Designing a minibinder for an Oleaceae NAC domain protein

The target is NAC domain-containing 86-like, from Oleaceae.

Target sequence: MAFYRGGARRVALNLPQGFKFDPTDNEVLFYLKKNILDQHFPANVIPTADVYGTNPDEIPFWEFKDGNGSYWFFFTTKPSGDLVTEDGYWSPIMDAEITDGAKVVGFKRHLVFYQGKMSSGTQTLWNAHEYRVNPRIFTAVELNDGVKNKISNLVVCKIFHMEDDPVTDSDGEI

Starting binder: SRDASQLAFLQSEIGQKNYESANLTDKEYVRLLIRLLELRAESDAMDEGDPRYAAVEAEIEEVQAQAIEAKAKPPQ

A model of the two together, with the target as the first chain:
């Protein structure tokens, strides 16, 4: 029979209160720009998942979790068509500009997940903020064909499950 | 893993900003937590016959106890 190897018993320790991955909208866009340019940033902070093609309750949240589990960030590729999953669909309800001073540096959409078929679904408590960069934040040297394609297709999704209060949140949004 | 995700966050720009703003008790705890997570990663990368294994596991046990104690202290 195999025996368990010796070693210290490991305790799961939590981050202190106030230690969580809670970037501002501008910081999210900075991370997205880094990813588009294949530039290094800390691994495992924002994982990749097929957010738009996966039922929200099946998204692999266990790959990343901050200290309170309130919301999760993913890199994802936009599909060319509707945002449909096996059980439902994401539908946009609001779009906003993200600014740095007078410059529009990116865009944020608020999406709500509906269960059922397109146009006849039942609203769930699953919500997302989709972040897209404005191409203007890239220099001419940075803008090659590969980067241009990523700008069009690569986004960050902040996913959260809400109480019955659609107006929330520290990120100062819609 | 959870350990890898915690370490990545604490090494991030945001984690560093949280650390710089934290009270002294939380700073002490987080320093110990980072050390603990690094040691666990080192141990996990070792072959079983590595002569350092027992020493690294002993340090994990000591640092873990220190982190638990630091977490229990009142804020300062």
């Amino acid at each position: 029979m195999a025996f368990y190897r010796g070693g210290a018993r490991r305790v799961a320790l939590n981050l202190p209160q106030g230690f969580k991955f809670d970037p501002t909208d501008n910081e999210v866009l900075f991370y997205l720009k880094k990813n588009i340019l294949d530039q290094h940033f800390p691994a495992n902070v924002i994982p990749t998942a097929d957010v738009y093609g996966t039922n929200p309750d099946e998204i692999p949240f266990w790959e990343f979790k901050d200290g309170n589990g309130s919301y999760w960030f993913f890199f994802t590729t936009k599909p060319s068509g509707d945002l449909v999953t096996e059980d439902g669909y994401w539908s946009p309800i609001m779009d906003a500009e993200i600014t740095d001073g007078a410059k529009v540096v990116g865009f944020k959409r608020h999406l709500v997940f509906y269960q059922g078929k397109m146009s006849s679904g039942t609203q769930t408590l699953w919500n997302a903020h989709e972040y897209r960069v404005n191409p203007r934040i890239f220099t001419a040297v940075e803008l090659n064909d590969g980067v241009k394609n990523k700008i069009s297709n690569l986004v960050v999704c902040k996913i959260f499950h809400m109480e019955d209060d659609p107006v929330t949140d520290s990120d100062g949004e819609i | 893993s959870r350990d890898a995700s915690q370490l990545a966050f604490l090494q991030s720009e945001i984690g560093q900003k949280n650390y710089e703003s934290a009270n002294l008790t939380d700073k002490e705890y987080v320093r110990l937590l980072i050390r603990l997570l690094e040691l666990r990663a080192e141990s996990d990368a070792m072959d079983e016959g590595d002569p350092r294994y027992a020493a690294v596991e002993a340090e994990i046990e000591e640092v873990q106890a220190q982190a638990i104690e630091a977490k229990a202290k009142p804020p300062q």

All structures and shifts in binding described here come from computation, not experiment.

1. What do E13V and L36G do to the starting binder? They are predicted to be very harmful. Binder Glu13 (helix 2) and Leu36 (helix 3) only graze target Phe30 and Leu13, respectively, yet the variant cannot be placed reliably. Valine and especially glycine favor helices less than the residues they replace, so the fold may suffer.

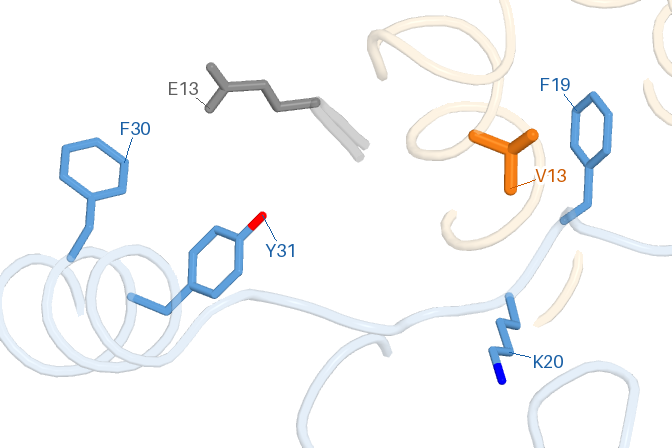
E13V on the earlier pose near target Phe19, Lys20, Phe30 and Tyr31, with the old side chain gray, the new one orange and target residues blue. Throughout, dashed lines are the polar contacts of just the one model drawn; the discussion ignores those that don't recur across predictions.

2. How do N18Q and Q64E fare? The pair is predicted to be helpful and becomes the incumbent. In binder helix 2, Gln18 keeps asparagine's packing on target Phe19 and hydrogen bond to the Lys20 backbone. In helix 4, Glu64 keeps contact with target Val11 but loses Arg9 and Arg10. Its charge may suit this basic loop, but the contacts do not explain the gain.

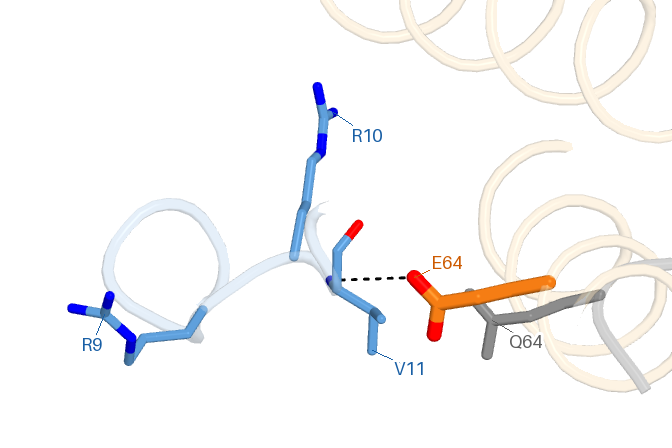
Q64E beside target Arg9, Arg10 and Val11.

3. What about A4E with I68L? These are predicted to be harmless, without improving on the incumbent. Binder position 4, in helix 1, gives up a faint touch on target Asn44, while position 68, in helix 4, trades target Val11 for Leu13. One hydrophobic contact seems to substitute for another.

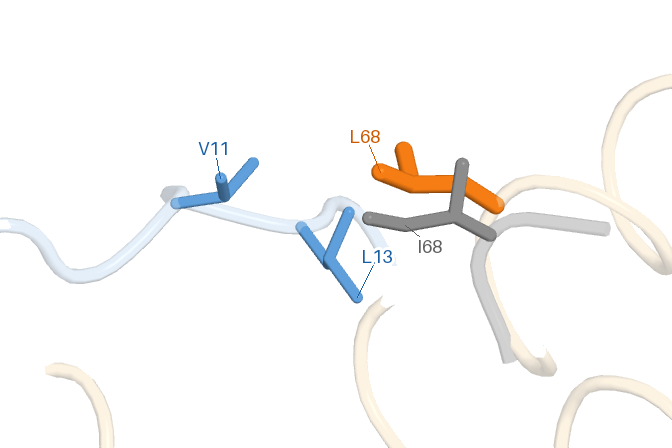
I68L with target Val11 and Leu13.

4. What follows from I14E, Y29F and R40Q? The predicted effect is very harmful, and no dependable pose emerges. Binder Ile14, in helix 2, rests against target Phe21, Pro23 and Tyr31, a nonpolar patch ill suited to glutamate. In helix 3, the changes remove the side chains of Tyr29 and Arg40, residues that hydrogen-bond to the target backbone at Asn14 and Val11, respectively. Any of these could contribute.

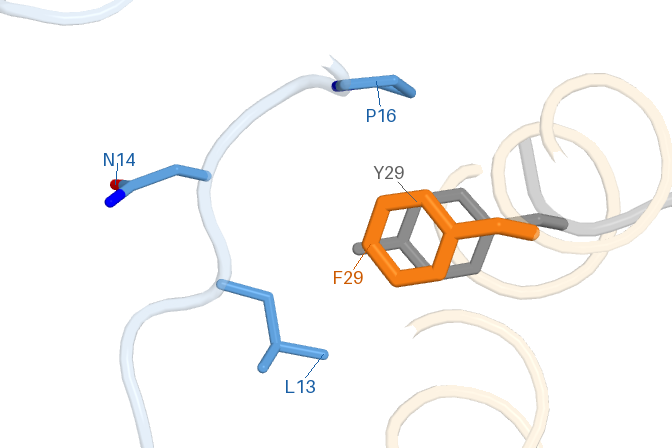
Y29F near target Leu13, Asn14 and Pro16.

5. What happens with K17R and R40W? The prediction is harmless, and the incumbent stays. Binder Arg17, in helix 2, forms a salt bridge with target Glu27, where lysine has no steady contact in the incumbent. Trp40 packs on target Arg10 without arginine's charge repulsion, but binder positions 6, 40 and 64 lose hydrogen bonds to the target backbone. Gains and losses may cancel.

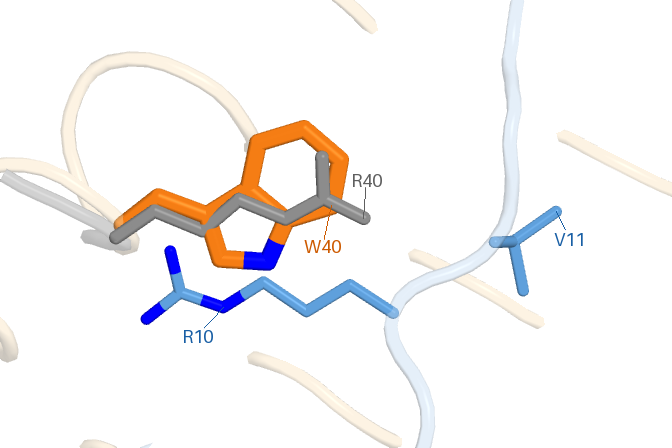
R40W beside target Arg10 and Val11.

6. And R2V with K17R? This combination is predicted to be helpful, and both changes carry forward. Binder Arg17 bridges to target Glu27, packs on Thr24 and hydrogen-bonds to the Asp22 backbone. Val2, in helix 1, gives up arginine's hydrogen bonds to target Leu13 and Asn14. Arg17 is a plausible source of the gain, though it is never tested alone.

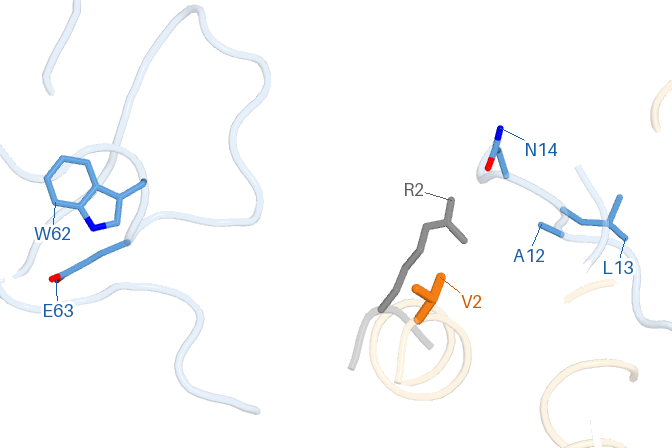
R2V with target Ala12, Leu13, Asn14, Trp62 and Glu63.

7. How does the binder respond to A22M and S43A? They are predicted to be very harmful. Binder Met22, in a loop, still meets target Phe19, and position 43, in helix 3, still just brushes Arg10. However, binder Tyr19 loses target Phe19, while Gln6 and Phe9 lose Leu13 and Leu15, respectively. Despite new contacts at the binder's N-terminus, the bulkier methionine may unsettle this hydrophobic cluster.

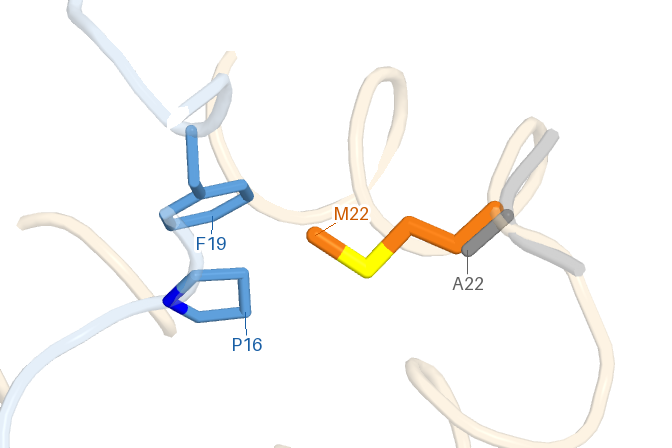
A22M beside target Pro16 and Phe19.

8. What comes of S5R with R40W? Predicted to be helpful, they give a new incumbent with a shifted pose. Where serine has no steady partner, binder Arg5 reaches from helix 1 to pack on target Val45 and Pro47, and engages Glu63 through a salt bridge and a backbone hydrogen bond. Trp40 now lies against target Arg9, and binder Val2 gains target Glu63 and Lys65. Arginine's length and charge appear well matched to this partly nonpolar, partly acidic site.

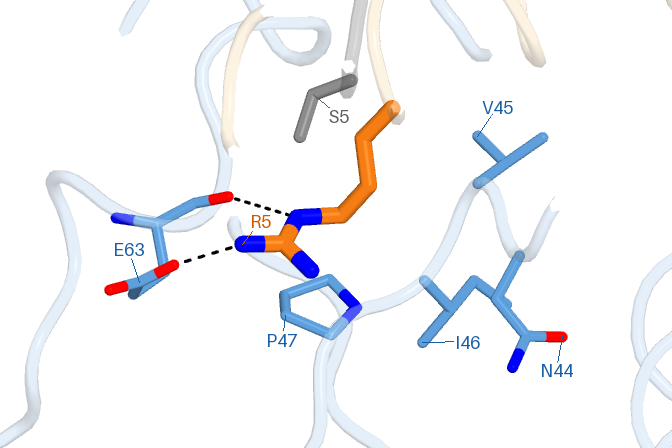
S5R near target Asn44, Val45, Ile46, Pro47 and Glu63, with the old binder laid onto the new pose.

9. What do D44E, E64K and I68L bring? Together they are predicted to be harmful. Binder Asp44, in helix 3, has salt bridges with target Arg5 and Arg9 that the longer glutamate fails to keep. Lys64 puts positive charge near target Arg9, Leu68 meets Ala12, and the binder's own Arg5 loses its bridge to target Glu63. Poorer charge pairing is a likely cause.

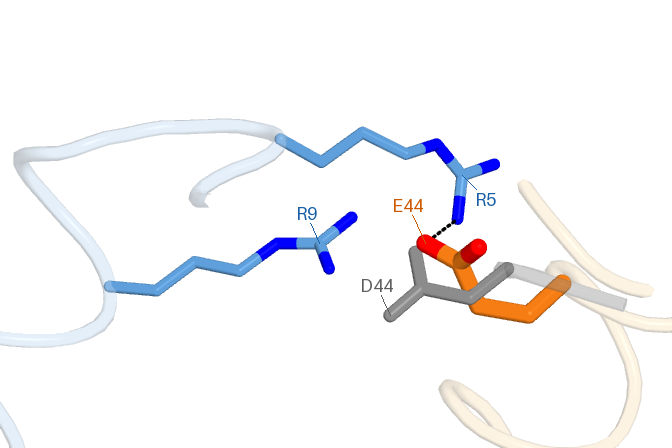
D44E with target Arg5 and Arg9.

10. How about E57D and E64L in helix 4? The pair is predicted to be harmful. Binder Asp57 gains contacts with target Gly6 and Ala8, and Leu64 packs on Val11 and Leu13, both improving on weak or unsteady contacts. Elsewhere, binder Phe9 loses target Val45 and Gln18 loses a hydrogen bond to target Asp22. These distant losses may outweigh the local gains.

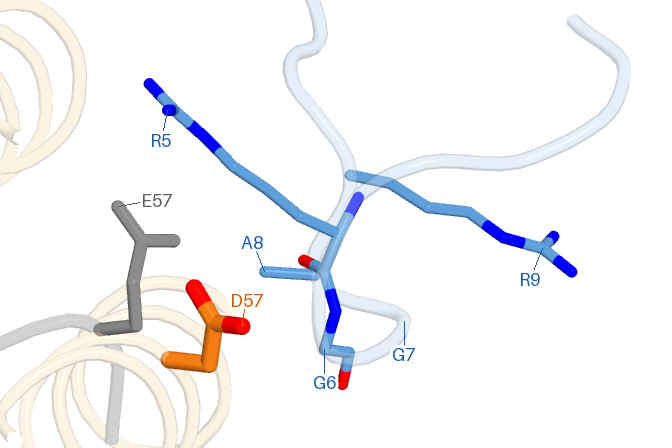
E57D near target Arg5, Gly6, Gly7, Ala8 and Arg9.

11. What if E64L comes with Y53F? This is predicted to be harmful. Binder Phe53, in helix 4, packs on target Arg5, where tyrosine has no steady contact, and Leu64 packs on target Leu13. Binder Asp3 and Asp44 also gain salt bridges, so the contacts leave the decline unexplained.

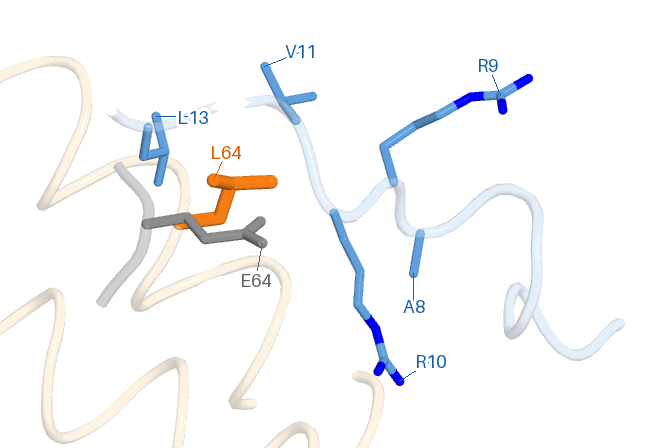
E64L beside target Ala8, Arg9, Arg10, Val11 and Leu13.

12. What is the effect of A8P and I14T? They are predicted to be very harmful, leaving the pose uncertain. Binder Ala8 lies against target Val45 from helix 1, which proline would probably distort. Threonine offers less nonpolar surface than Ile14 to target Phe21 and Pro23. Both polar replacements at position 14 accompany a large setback, though neither is isolated.

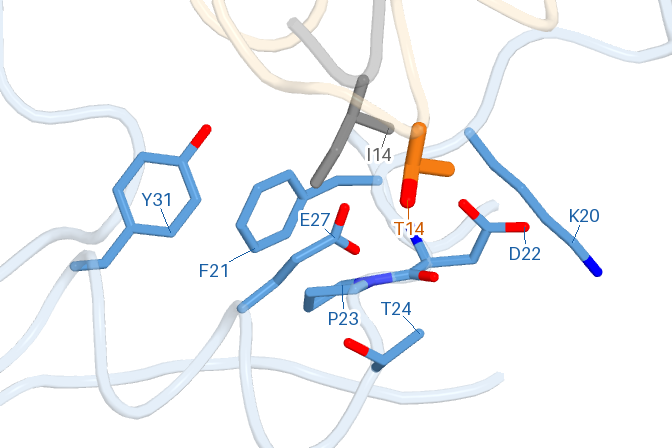
I14T on the earlier pose, near target Phe21, Pro23, Glu27 and Tyr31.

13. Where do L24K, L33A and E64L lead? The set is predicted to be helpful and becomes the incumbent. Binder position 24, in helix 3, has no steady target contact before or after. Ala33 withdraws from target Leu13 and Leu15, and Leu64 only skims Arg9 and Val11. Meanwhile, binder Leu37 gains target Leu13, and Gln6 and Trp40 gain hydrogen bonds to target Leu13 and Arg10, respectively. The smaller alanine may let the target loop settle closer, but no single change can be credited.

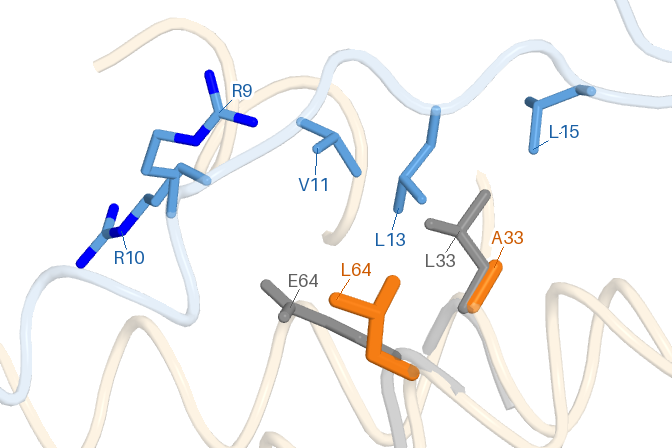
L33A and E64L with target Arg9, Arg10, Val11, Leu13 and Leu15.

14. What do Q11D and W40E do? The predicted result is very harmful, with no trustworthy placement of the binder. Binder Gln11, in helix 1, leans on target Phe41, while Trp40 covers Arg10, Val11 and Leu13. Glutamate could in principle pair with Arg10, but both acids probably sacrifice useful packing against nonpolar side chains.

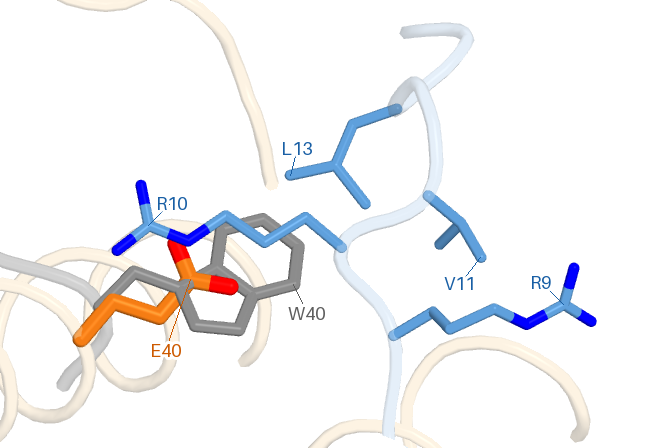
W40E on the earlier pose, beside target Arg9, Arg10, Val11 and Leu13.

15. How do W40R and Y53F compare with the incumbent? They are predicted to be harmless, and neither is kept. Binder Arg40 loses packing on target Val11 and Leu13 and brings like charge near Arg10, but still packs on Arg10 and hydrogen-bonds to the Val11 backbone. Phe53 meets target Arg5 as tyrosine does. Arginine and tryptophan seem to be workable alternatives at position 40.

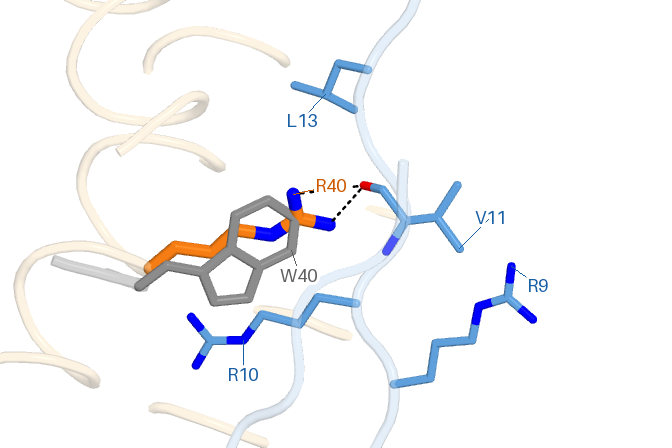
W40R with target Arg9, Arg10, Val11 and Leu13.

16. What happens with L10F and A54E? They are predicted to be very harmful. Binder Phe10, in helix 1, keeps leucine's contacts with target Leu15 and Phe19, but binder Ala8 loses target Asn44 and Val45, and Phe9 loses Leu15. Position 54, in helix 4, has no steady target contact either way. The larger ring may push helix 1 out of place.

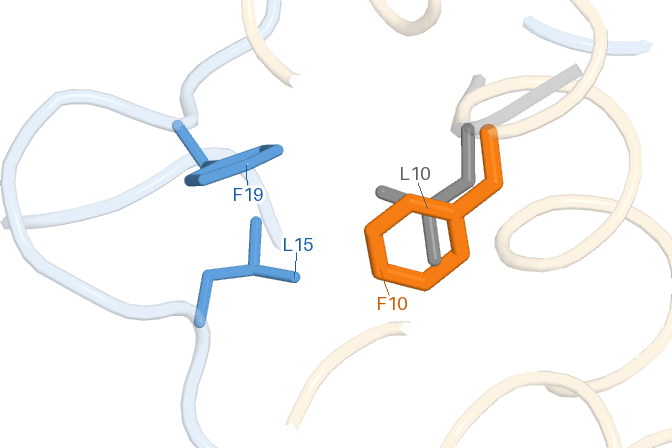
L10F beside target Leu15 and Phe19.

The best design is the incumbent from trial 13, predicted to bind far better than the start and modelled with a confident interface. Its net changes are R2V, S5R, K17R, N18Q, L24K, L33A, R40W and Q64L.

Final binder: SVDARQLAFLQSEIGQRQYESANKTDKEYVRLAIRLLELWAESDAMDEGDPRYAAVEAEIEEVLAQAIEAKAKPPQ

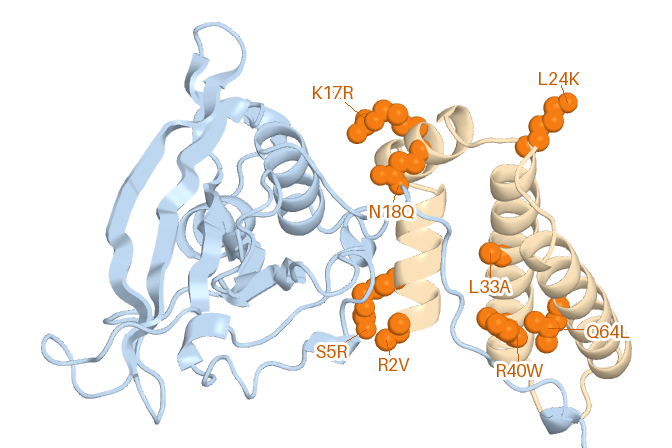
The final complex, with the target pale blue, the binder pale orange and side chains that differ from the start as orange spheres.

The predictions favor a snug hydrophobic center. Binder Phe9, Leu10, Tyr19, Ala22 and Val30 gather around target Phe19, Ile14 covers target Phe21, Pro23 and Tyr31, and Ala8 fits against target Phe41 and Val45. Around these, they favor binder arginines at 5 and 17 for target Glu63 and Glu27, aspartate at 44 for the target's arginine-rich loop, and an amide at 18 for the target Lys20 backbone. Binder position 40 suits a large side chain, tryptophan or arginine, against target Arg10. Since changes always come in groups, the cautions are inferences: avoid extra bulk at binder positions 10 and 22, polar residues at 14, acids at 11 and 40, and proline or glycine within the helices.